A tryptophan on one helix of the penicillinase repressor from Anaerobutyricum hallii offered a broad aromatic surface to any binder that approached it. Around it lay aliphatic side chains, a few charged residues and a strand near the end of the chain. This repressor was the target, and the binder was a nanobody. Nothing was measured in a lab: the structures and the outcomes alike were computed predictions.

Target sequence: MTDSIIRLTKSEEKIMKMFWKQNGEPLTSSEVVEASPDRNWKASSVHLLLNSLLNKGVIEVRGFKRTAKNYARTFQPSLSKIESTYIILS

Starting nanobody: QVQLVESGGGLVQAGGSLRLSCAASGSISNFNNIGWYRQAPGKERELVAAIIVVFDGTYYADSVKGRFTISRDNAKNTVYLQMNSLKPEDTAVYYCAALDAEDKRRYWGQGTQVTVSS

Predicted starting complex, target first:
């Protein structure tokens, strides 16, 4: 019915691989950077990349984590999306 | 056409172990994902563990984390589920399932019964 094919960039692929190495545990953007020591993307781009992955539906906001002065969204990969959608890597 | 054949089910006492095998008719690298579902009588089928092939990762349901381990042998086109510390709640028919990359269909095996007695 809807498009069941999603194309990911190499940076997006790296982030998704990091998430699935951690069993899809929810992470803040800071934790995504910290969990990606071998990243091929700049730490300053993490929010742009996560928003792109959200728009593609391959990750979702799971909840919020309190930080020192703020709340930070936590993100996790979408199990239902991986089960139903063919994903193309660059 | 993908064929998936499960084996390794059986009767085991609580605390015991079993290893399930899923032999695929084609290369596992051709799947987006491949893994194990289970269905107990009167319950809905649930995903237990999967290899997220496209991202080189794994998934485990909370109910089996730390007890079950999924693995693969690419040369044999086989996926394994090592089930340790089994509980009566793990009793179910276990199904191998895979999302094929080429035709974008999900294929299912016939299932193998696992029974854990208390």
């Amino acid at each position: 019915m809807t498009d069941s094919i999603i194309r990911l960039t190499k940076s997006e692929e790296k982030i998704m691989k990091m998430f699935w190495k951690q069993n899809g545990e929810p992470l803040t953007s800071s934790e995504v950077v910290e969990a990606s020591p071998d990243r091929n993307w700049k730490a300053s781009s993490v929010h742009l990349l996560l928003n792109s992955l959200l728009n593609k539906g391959v990750i979702e906001v799971r909840g919020f984590k309190r930080t020192a002065k703020n709340y930070a969204r936590t993100f996790q990969p979408s199990l239902s999306k991986i089960e139903s959608t063919y994903i193309i890597l660059s | 056409q993908v064929q998936l054949v499960e084996s390794g089910g059986g009767l085991v006492q609580a605390g015991g172990s079993l290893r399930l095998s899923c032999a695929a008719s084609g290369s596992i690298s051709n799947f987006n994902n491949i893994g194990w579902y289970r269905q107990a009588p009167g319950k809905e089928r649930e995903l237990v563990a999967a290899i997220i092939v496209v991202f080189d990762g794994t998934y485990y349901a909370d109910s089996v984390k730390g007890r079950f381990t999924i693995s693969r042998d690419n040369a044999k086109n086989t996926v394994y589920l090592q089930m340790n510390s089994l509980k009566p709640e793990d009793t179910a028919v276990y199904y191998c399932a895979a999302l094929d990359a080429e035709d974008k269909r999900r294929y299912w095996g016939q299932g193998t019964q696992v029974t854990v007695s208390s």

Residues are numbered sequentially along each chain, without an antibody numbering scheme. In the starting model, the binder's CDR2 loop covered the tryptophan, W20, and the hydrophobic target residues nearby, including L79, I82 and I87. CDR1 and CDR3 met the target around I82 to Y86, while framework Y37 hydrogen-bonded to target E83. Each candidate carried one substitution in the binder and was compared with the running best, initially the starting design.

Y59S, in CDR2, ranked lower. The tyrosine had rested against target W20 and L79, which the serine only grazed. Other binder residues also let go: N33 lost its hydrogen bond to the backbone of I82, L47 left L79, and I52 left I82. In this setting, removing the ring seemed to loosen the surrounding interface.

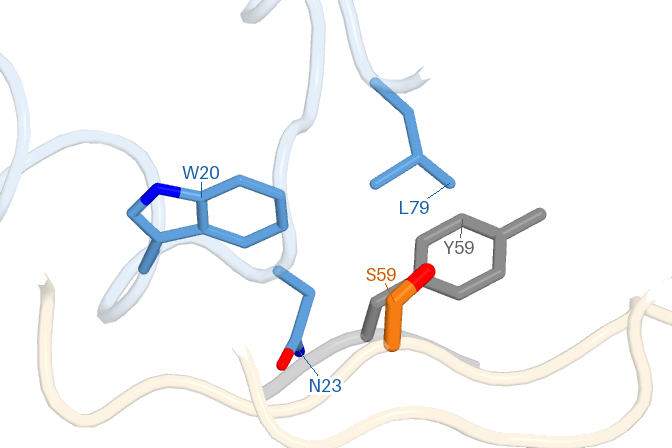
Y59S near target W20, N23 and L79, with the old side chain in gray, the new one in orange and target residues in blue. Each close-up shows one of several predicted models, with close polar atoms joined by dashes; the description keeps to bonds found in a majority of the models.

L99Y, in CDR3, ranked about level with the start. The leucine had only brushed target I82, E83 and T85, whereas the tyrosine settled against S84, and binder N32 gained a hydrogen bond to the backbone of T85. There was apparently room for a ring, but no clear reward, and leucine stayed.

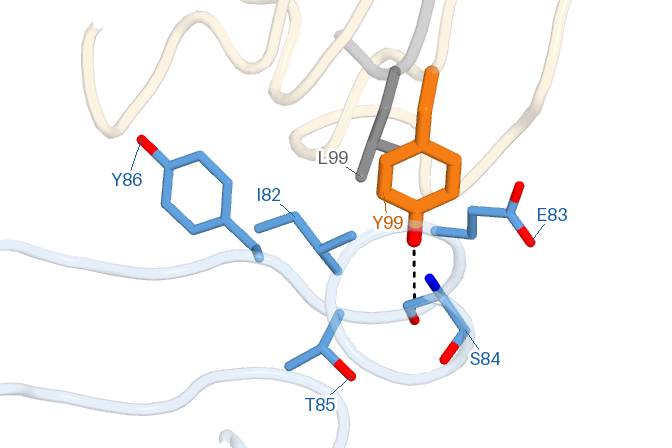
L99Y with target I82, E83, S84, T85 and Y86.

F55V, in CDR2, ranked far lower. The phenylalanine had nestled among target L8, M16, K17, W20, I82 and I87, touching both helix and strand. With valine, the binder could not be placed reliably on the target. Valine is also hydrophobic, but it was probably too short to fill that space.

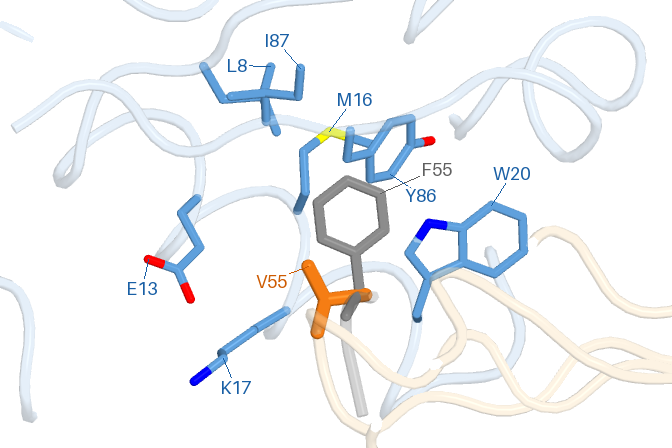
F55V with target L8, E13, M16, K17, W20, Y86 and I87.

The candidate carrying Y59D also ranked far lower. Tyrosine's contacts with target W20 and L79 gave way to a model too uncertain to interpret. Aspartate, like serine, removed the ring, but it added a negative charge. Shielding a charge from water is costly, which may explain the greater drop beside these hydrophobic residues.

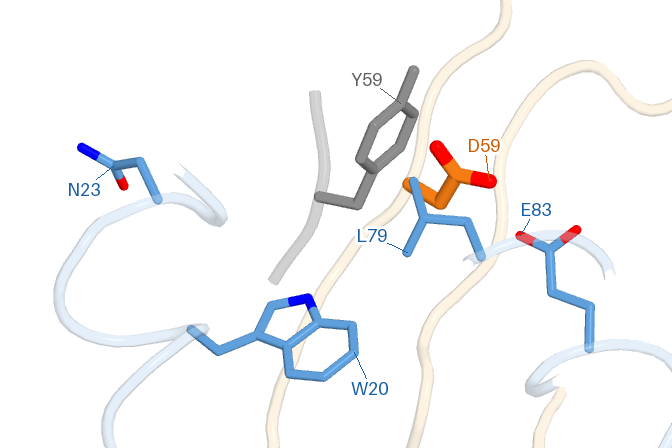
Y59D with target W20, N23, L79 and E83.

V54I, in CDR2, left the ranking essentially unchanged. The valine had lain against I87 and L89 on the target's strand, and the isoleucine retained only I87. Both side chains are hydrophobic and branch at the beta carbon, next to the backbone, so one could plausibly stand in for the other. Valine was kept.

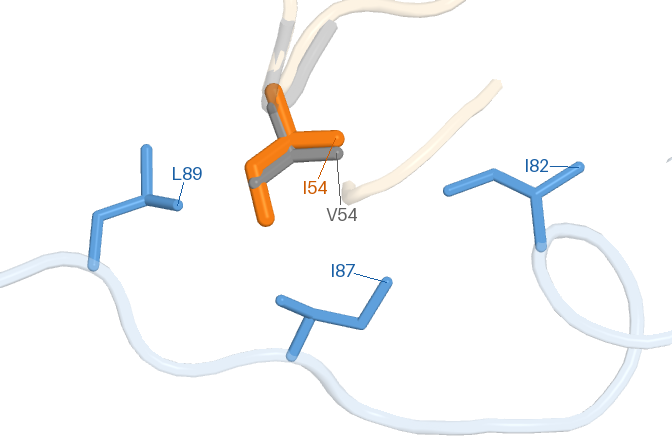
V54I with target I82, I87 and L89.

With F55N, the design ranked far lower. No dependable binding arrangement emerged to replace the one in which phenylalanine sat between target W20, M16 and their neighbors. Asparagine is smaller and polar, and its amide would likely find few hydrogen-bond partners in such an oily recess.

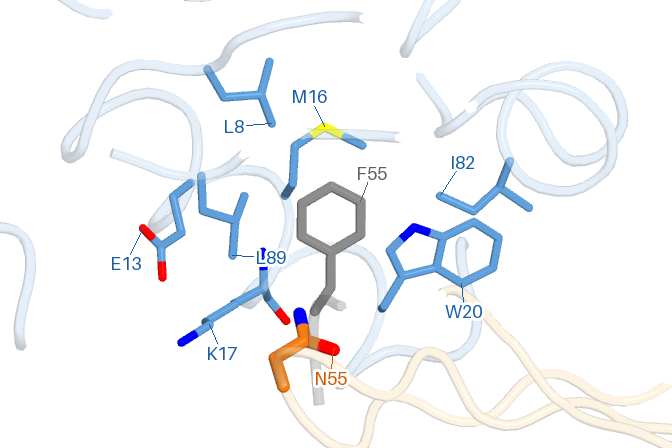
F55N, laid onto the earlier design's pose, with target L8, E13, M16, K17, W20, I82 and L89.

R106I, in CDR3, ranked lower. The arginine had hydrogen-bonded to the backbone of target E83, something an isoleucine side chain cannot do, and the replacement made no lasting contact with the target. Binder N32 again picked up the T85 backbone, but this apparently did not make up for losing a long, polar side chain.

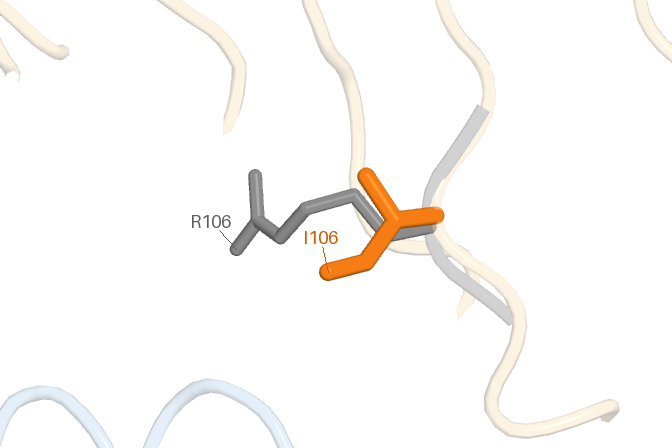
R106I, with the old binder laid onto the new pose and no target residue close enough to be drawn.

I52N, in CDR2, ranked far lower. The isoleucine had pressed against target W20 and I82, while the asparagine version gave no trustworthy model of the complex. The two residues are similar in size, so the likely problem was a polar amide placed against nonpolar surfaces.

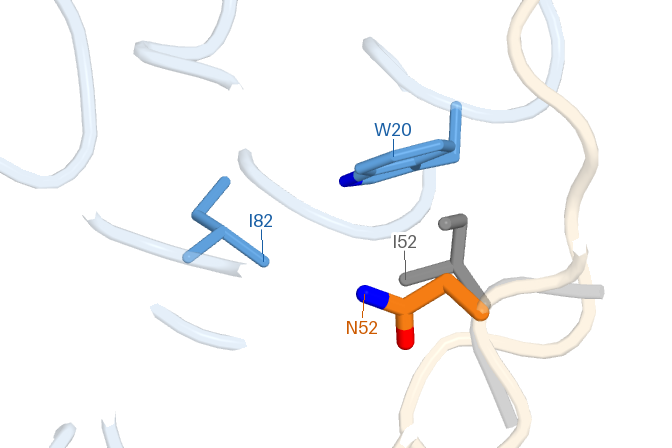
I52N with target W20 and I82.

V54L ranked lower than the running best. Leucine touched the same target residues as valine, I87 and L89, so the contacts did not explain the decline. Unlike valine and isoleucine, leucine branches farther from the backbone, and it may have suited the local shape less well.

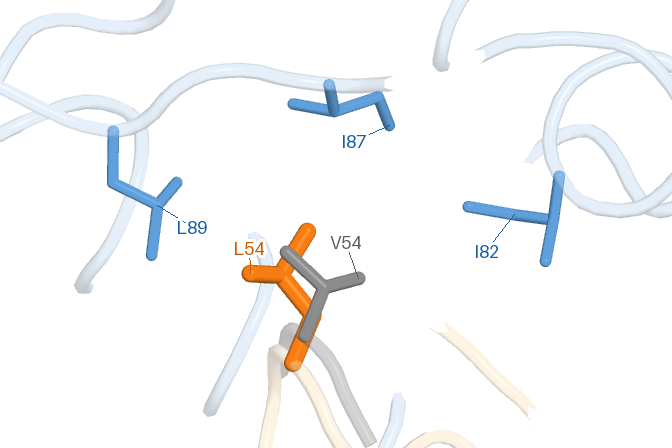
V54L with target I82, I87 and L89.

L99F made no appreciable difference to the ranking. Where leucine had skimmed target I82, E83 and T85, phenylalanine skimmed E83, S84 and T85. Binder N32 traded its contact with Y86 for the T85 backbone bond, and binder K104 left I5. The extra bulk rearranged contacts without evident benefit, so the starting design remained the running best.

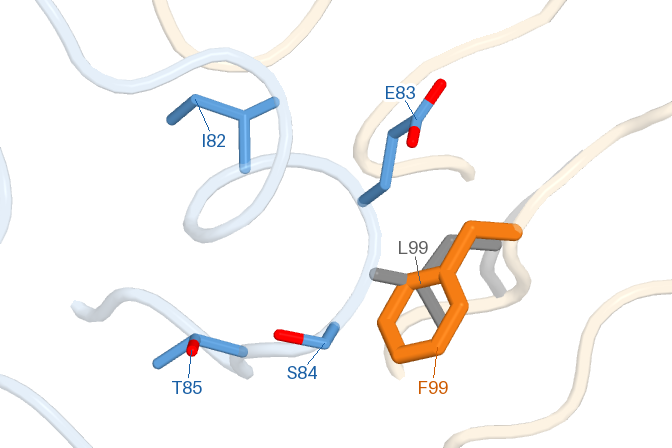
L99F with target I82, E83, S84 and T85.

N33F, in CDR1, ranked higher. The asparagine had hydrogen-bonded to the backbone of target I82, and the phenylalanine instead leaned against E83. Although glutamate ends in a charge, its stem offers nonpolar surface, and covering that may have been worth more than the lost bond. Binder N32 also bonded to the T85 backbone, but that had happened in level and lower-ranked candidates too. This candidate became the running best.

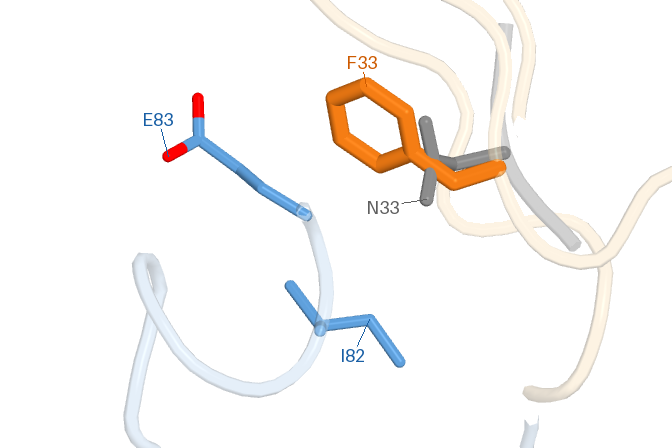
N33F with target I82 and E83.

V54A, made with F33 in place, ranked lower. Valine's contacts with target I87 and L89 dwindled to a faint touch on L89. Alanine's lone methyl group was presumably too small to cover the strand. Together with the isoleucine and leucine results, this suggested a preference for a beta-branched hydrophobic residue.

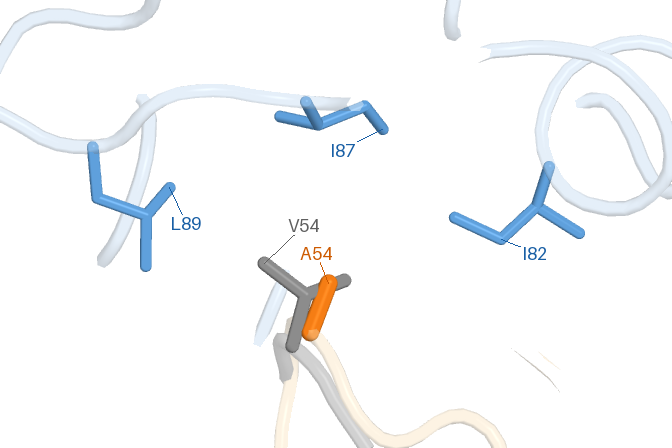
V54A with target I82, I87 and L89.

Y59S, now tried alongside F33, ranked higher. Of the tyrosine's target partners, W20 and L79, the serine held on to L79. Binder I52 also reached L79, and binder Y37 drew up against E83, while N32 lost its bond to T85. The only sequence difference from the earlier Y59S candidate was N33F, so the value of serine depended on position 33. Perhaps F33 steadied the interface enough for a smaller residue to let its neighbors move closer. The running best now carried both substitutions.

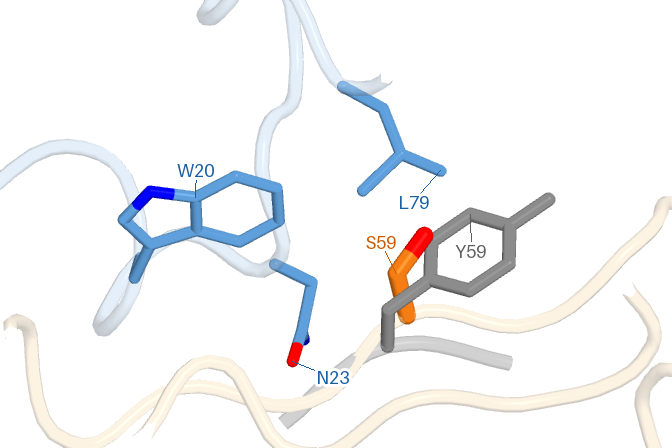
Y59S in the F33 design, with target W20, N23 and L79.

F31I, in CDR1, ranked higher as well. Neither phenylalanine nor isoleucine made a persistent contact with the target, so direct contacts could not account for the gain. Over in CDR3, binder R106 formed a salt bridge with target D3. An indirect effect through loop shape was possible, though unproven. F31I joined N33F and Y59S in the running best.

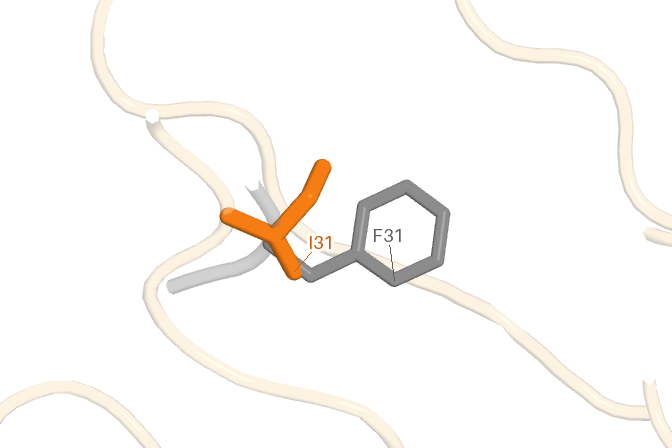
F31I, with no target residue close enough to be drawn.

L99G ranked far lower. In the running best, the leucine had come to lie against target Y86, and glycine had no side chain to offer there. Binder A101 met Y86 instead, but N32 lost the hydrogen bond it now made to the I87 backbone, Y37 eased away from E83, and S59 left L79. Since tyrosine and phenylalanine had been tolerated earlier, the position probably needed bulk, both to meet the target and to limit the loop's flexibility.

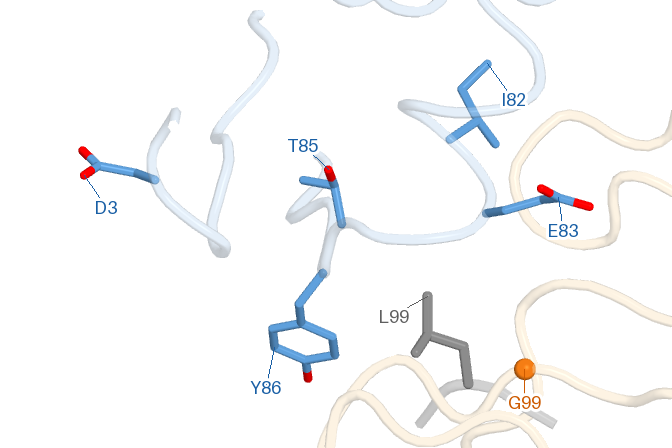
L99G with target D3, I82, E83, T85 and Y86.

The I52Y candidate ranked far lower. Isoleucine at this stage touched target W20 and L79, and tyrosine kept both while adding I82. However, binder N32 lost its bond to the I87 backbone, and binder D56 lost a salt bridge that the running best made with target K17. The large ring may have disturbed the fit, showing that touching more of the target need not improve a design.

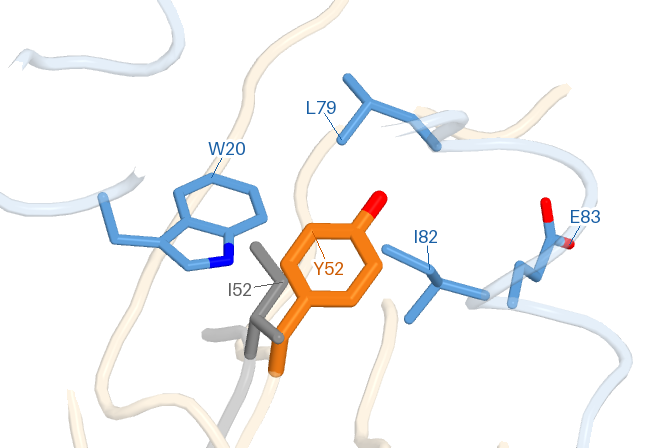
I52Y with target W20, L79, I82 and E83.

I52L, too, ranked far lower. Leucine stayed against target W20 but exchanged L79 for I82, a modest change that hardly explained so large a drop. Because leucine and isoleucine are isomers with similar hydrophobicity, the position of the branch was the likeliest cause.

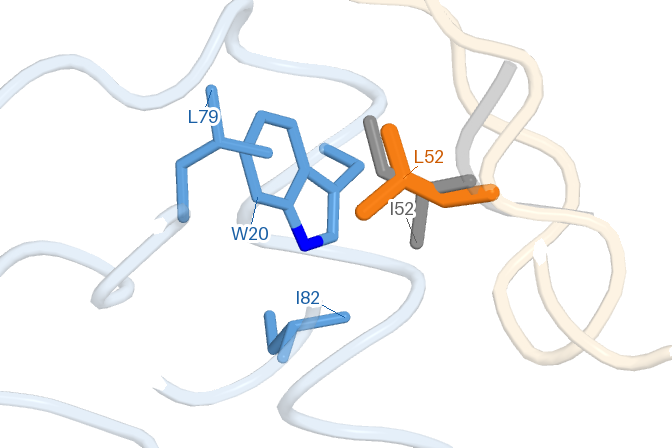
I52L with target W20, L79 and I82.

I52V ranked roughly even with the running best. Valine kept the contact with target W20 and gave up L79, so losing L79 was not in itself damaging. Of the replacements tried here, only valine shared isoleucine's beta branch, which supported shape as the explanation. Isoleucine was retained.

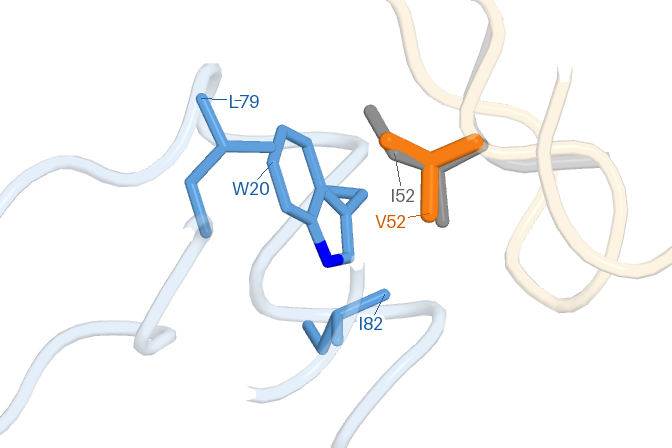
I52V with target W20, L79 and I82.

F55V, repeated on the running best, ranked far lower. Valine touched only target K17 and K21, abandoning the hydrophobic residues that had surrounded the ring, and the binder sat differently on the target. Binder F33 met I82, T58 hydrogen-bonded to N23, and D62 formed a salt bridge with target R62. Meanwhile, binder N32 lost its bond to I87, Y37 its close fit against E83, and I52 its contact with L79. The accumulated substitutions evidently could not compensate for the missing ring.

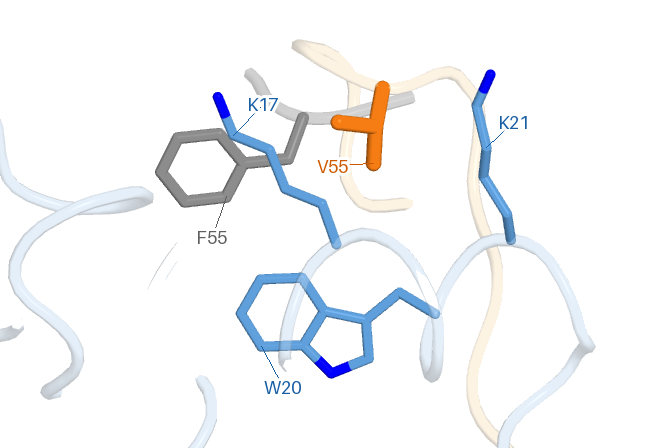
F55V, with the old binder laid onto the new pose, near target K17, W20 and K21.

The best design overall carried F31I, N33F and Y59S. It ranked far higher than the start and its interface was predicted with confidence, although whether it really binds remained unknown.

Final nanobody: QVQLVESGGGLVQAGGSLRLSCAASGSISNINFIGWYRQAPGKERELVAAIIVVFDGTSYADSVKGRFTISRDNAKNTVYLQMNSLKPEDTAVYYCAALDAEDKRRYWGQGTQVTVSS

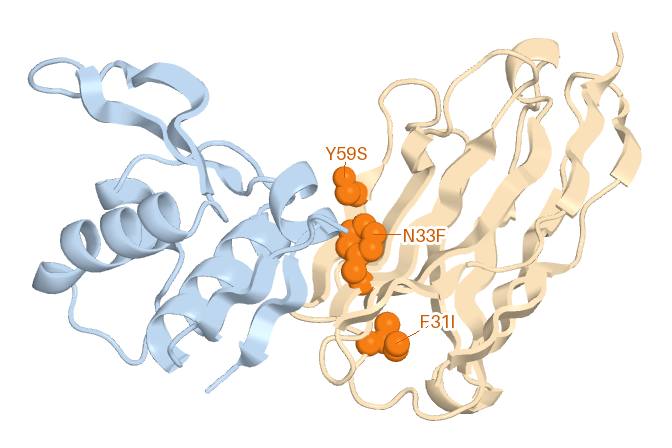
The whole final complex, with the target in pale blue, the binder in pale orange and the side chains that differ from the start as orange spheres.

For this target, the predictions favored a hydrophobic core built around binder F55, whose ring filled the space among target L8, M16, K17, W20, I82 and I87. Flanking it, they favored valine or isoleucine at binder position 52, against W20, and at position 54, against the strand. Phenylalanine suited position 33, over target E83, and only with it present did serine beat tyrosine at 59. Position 99 called for a substantial side chain, with leucine sufficient, while isoleucine was preferred to phenylalanine at 31 for unclear reasons.

Around that core, the favored model had polar partners. Binder R106 reached target D3 and the E83 backbone, and was the only one of these tested by substitution. Binder D56 paired with K17, Y37 bonded to E83, N32 bonded to the I87 backbone, and the backbones of K104 and R105 bonded to Y86. The predictions argued against a smaller or polar residue at 55, asparagine, leucine or tyrosine at 52, alanine or leucine at 54, aspartate at 59, glycine at 99, and isoleucine in place of the arginine at 106.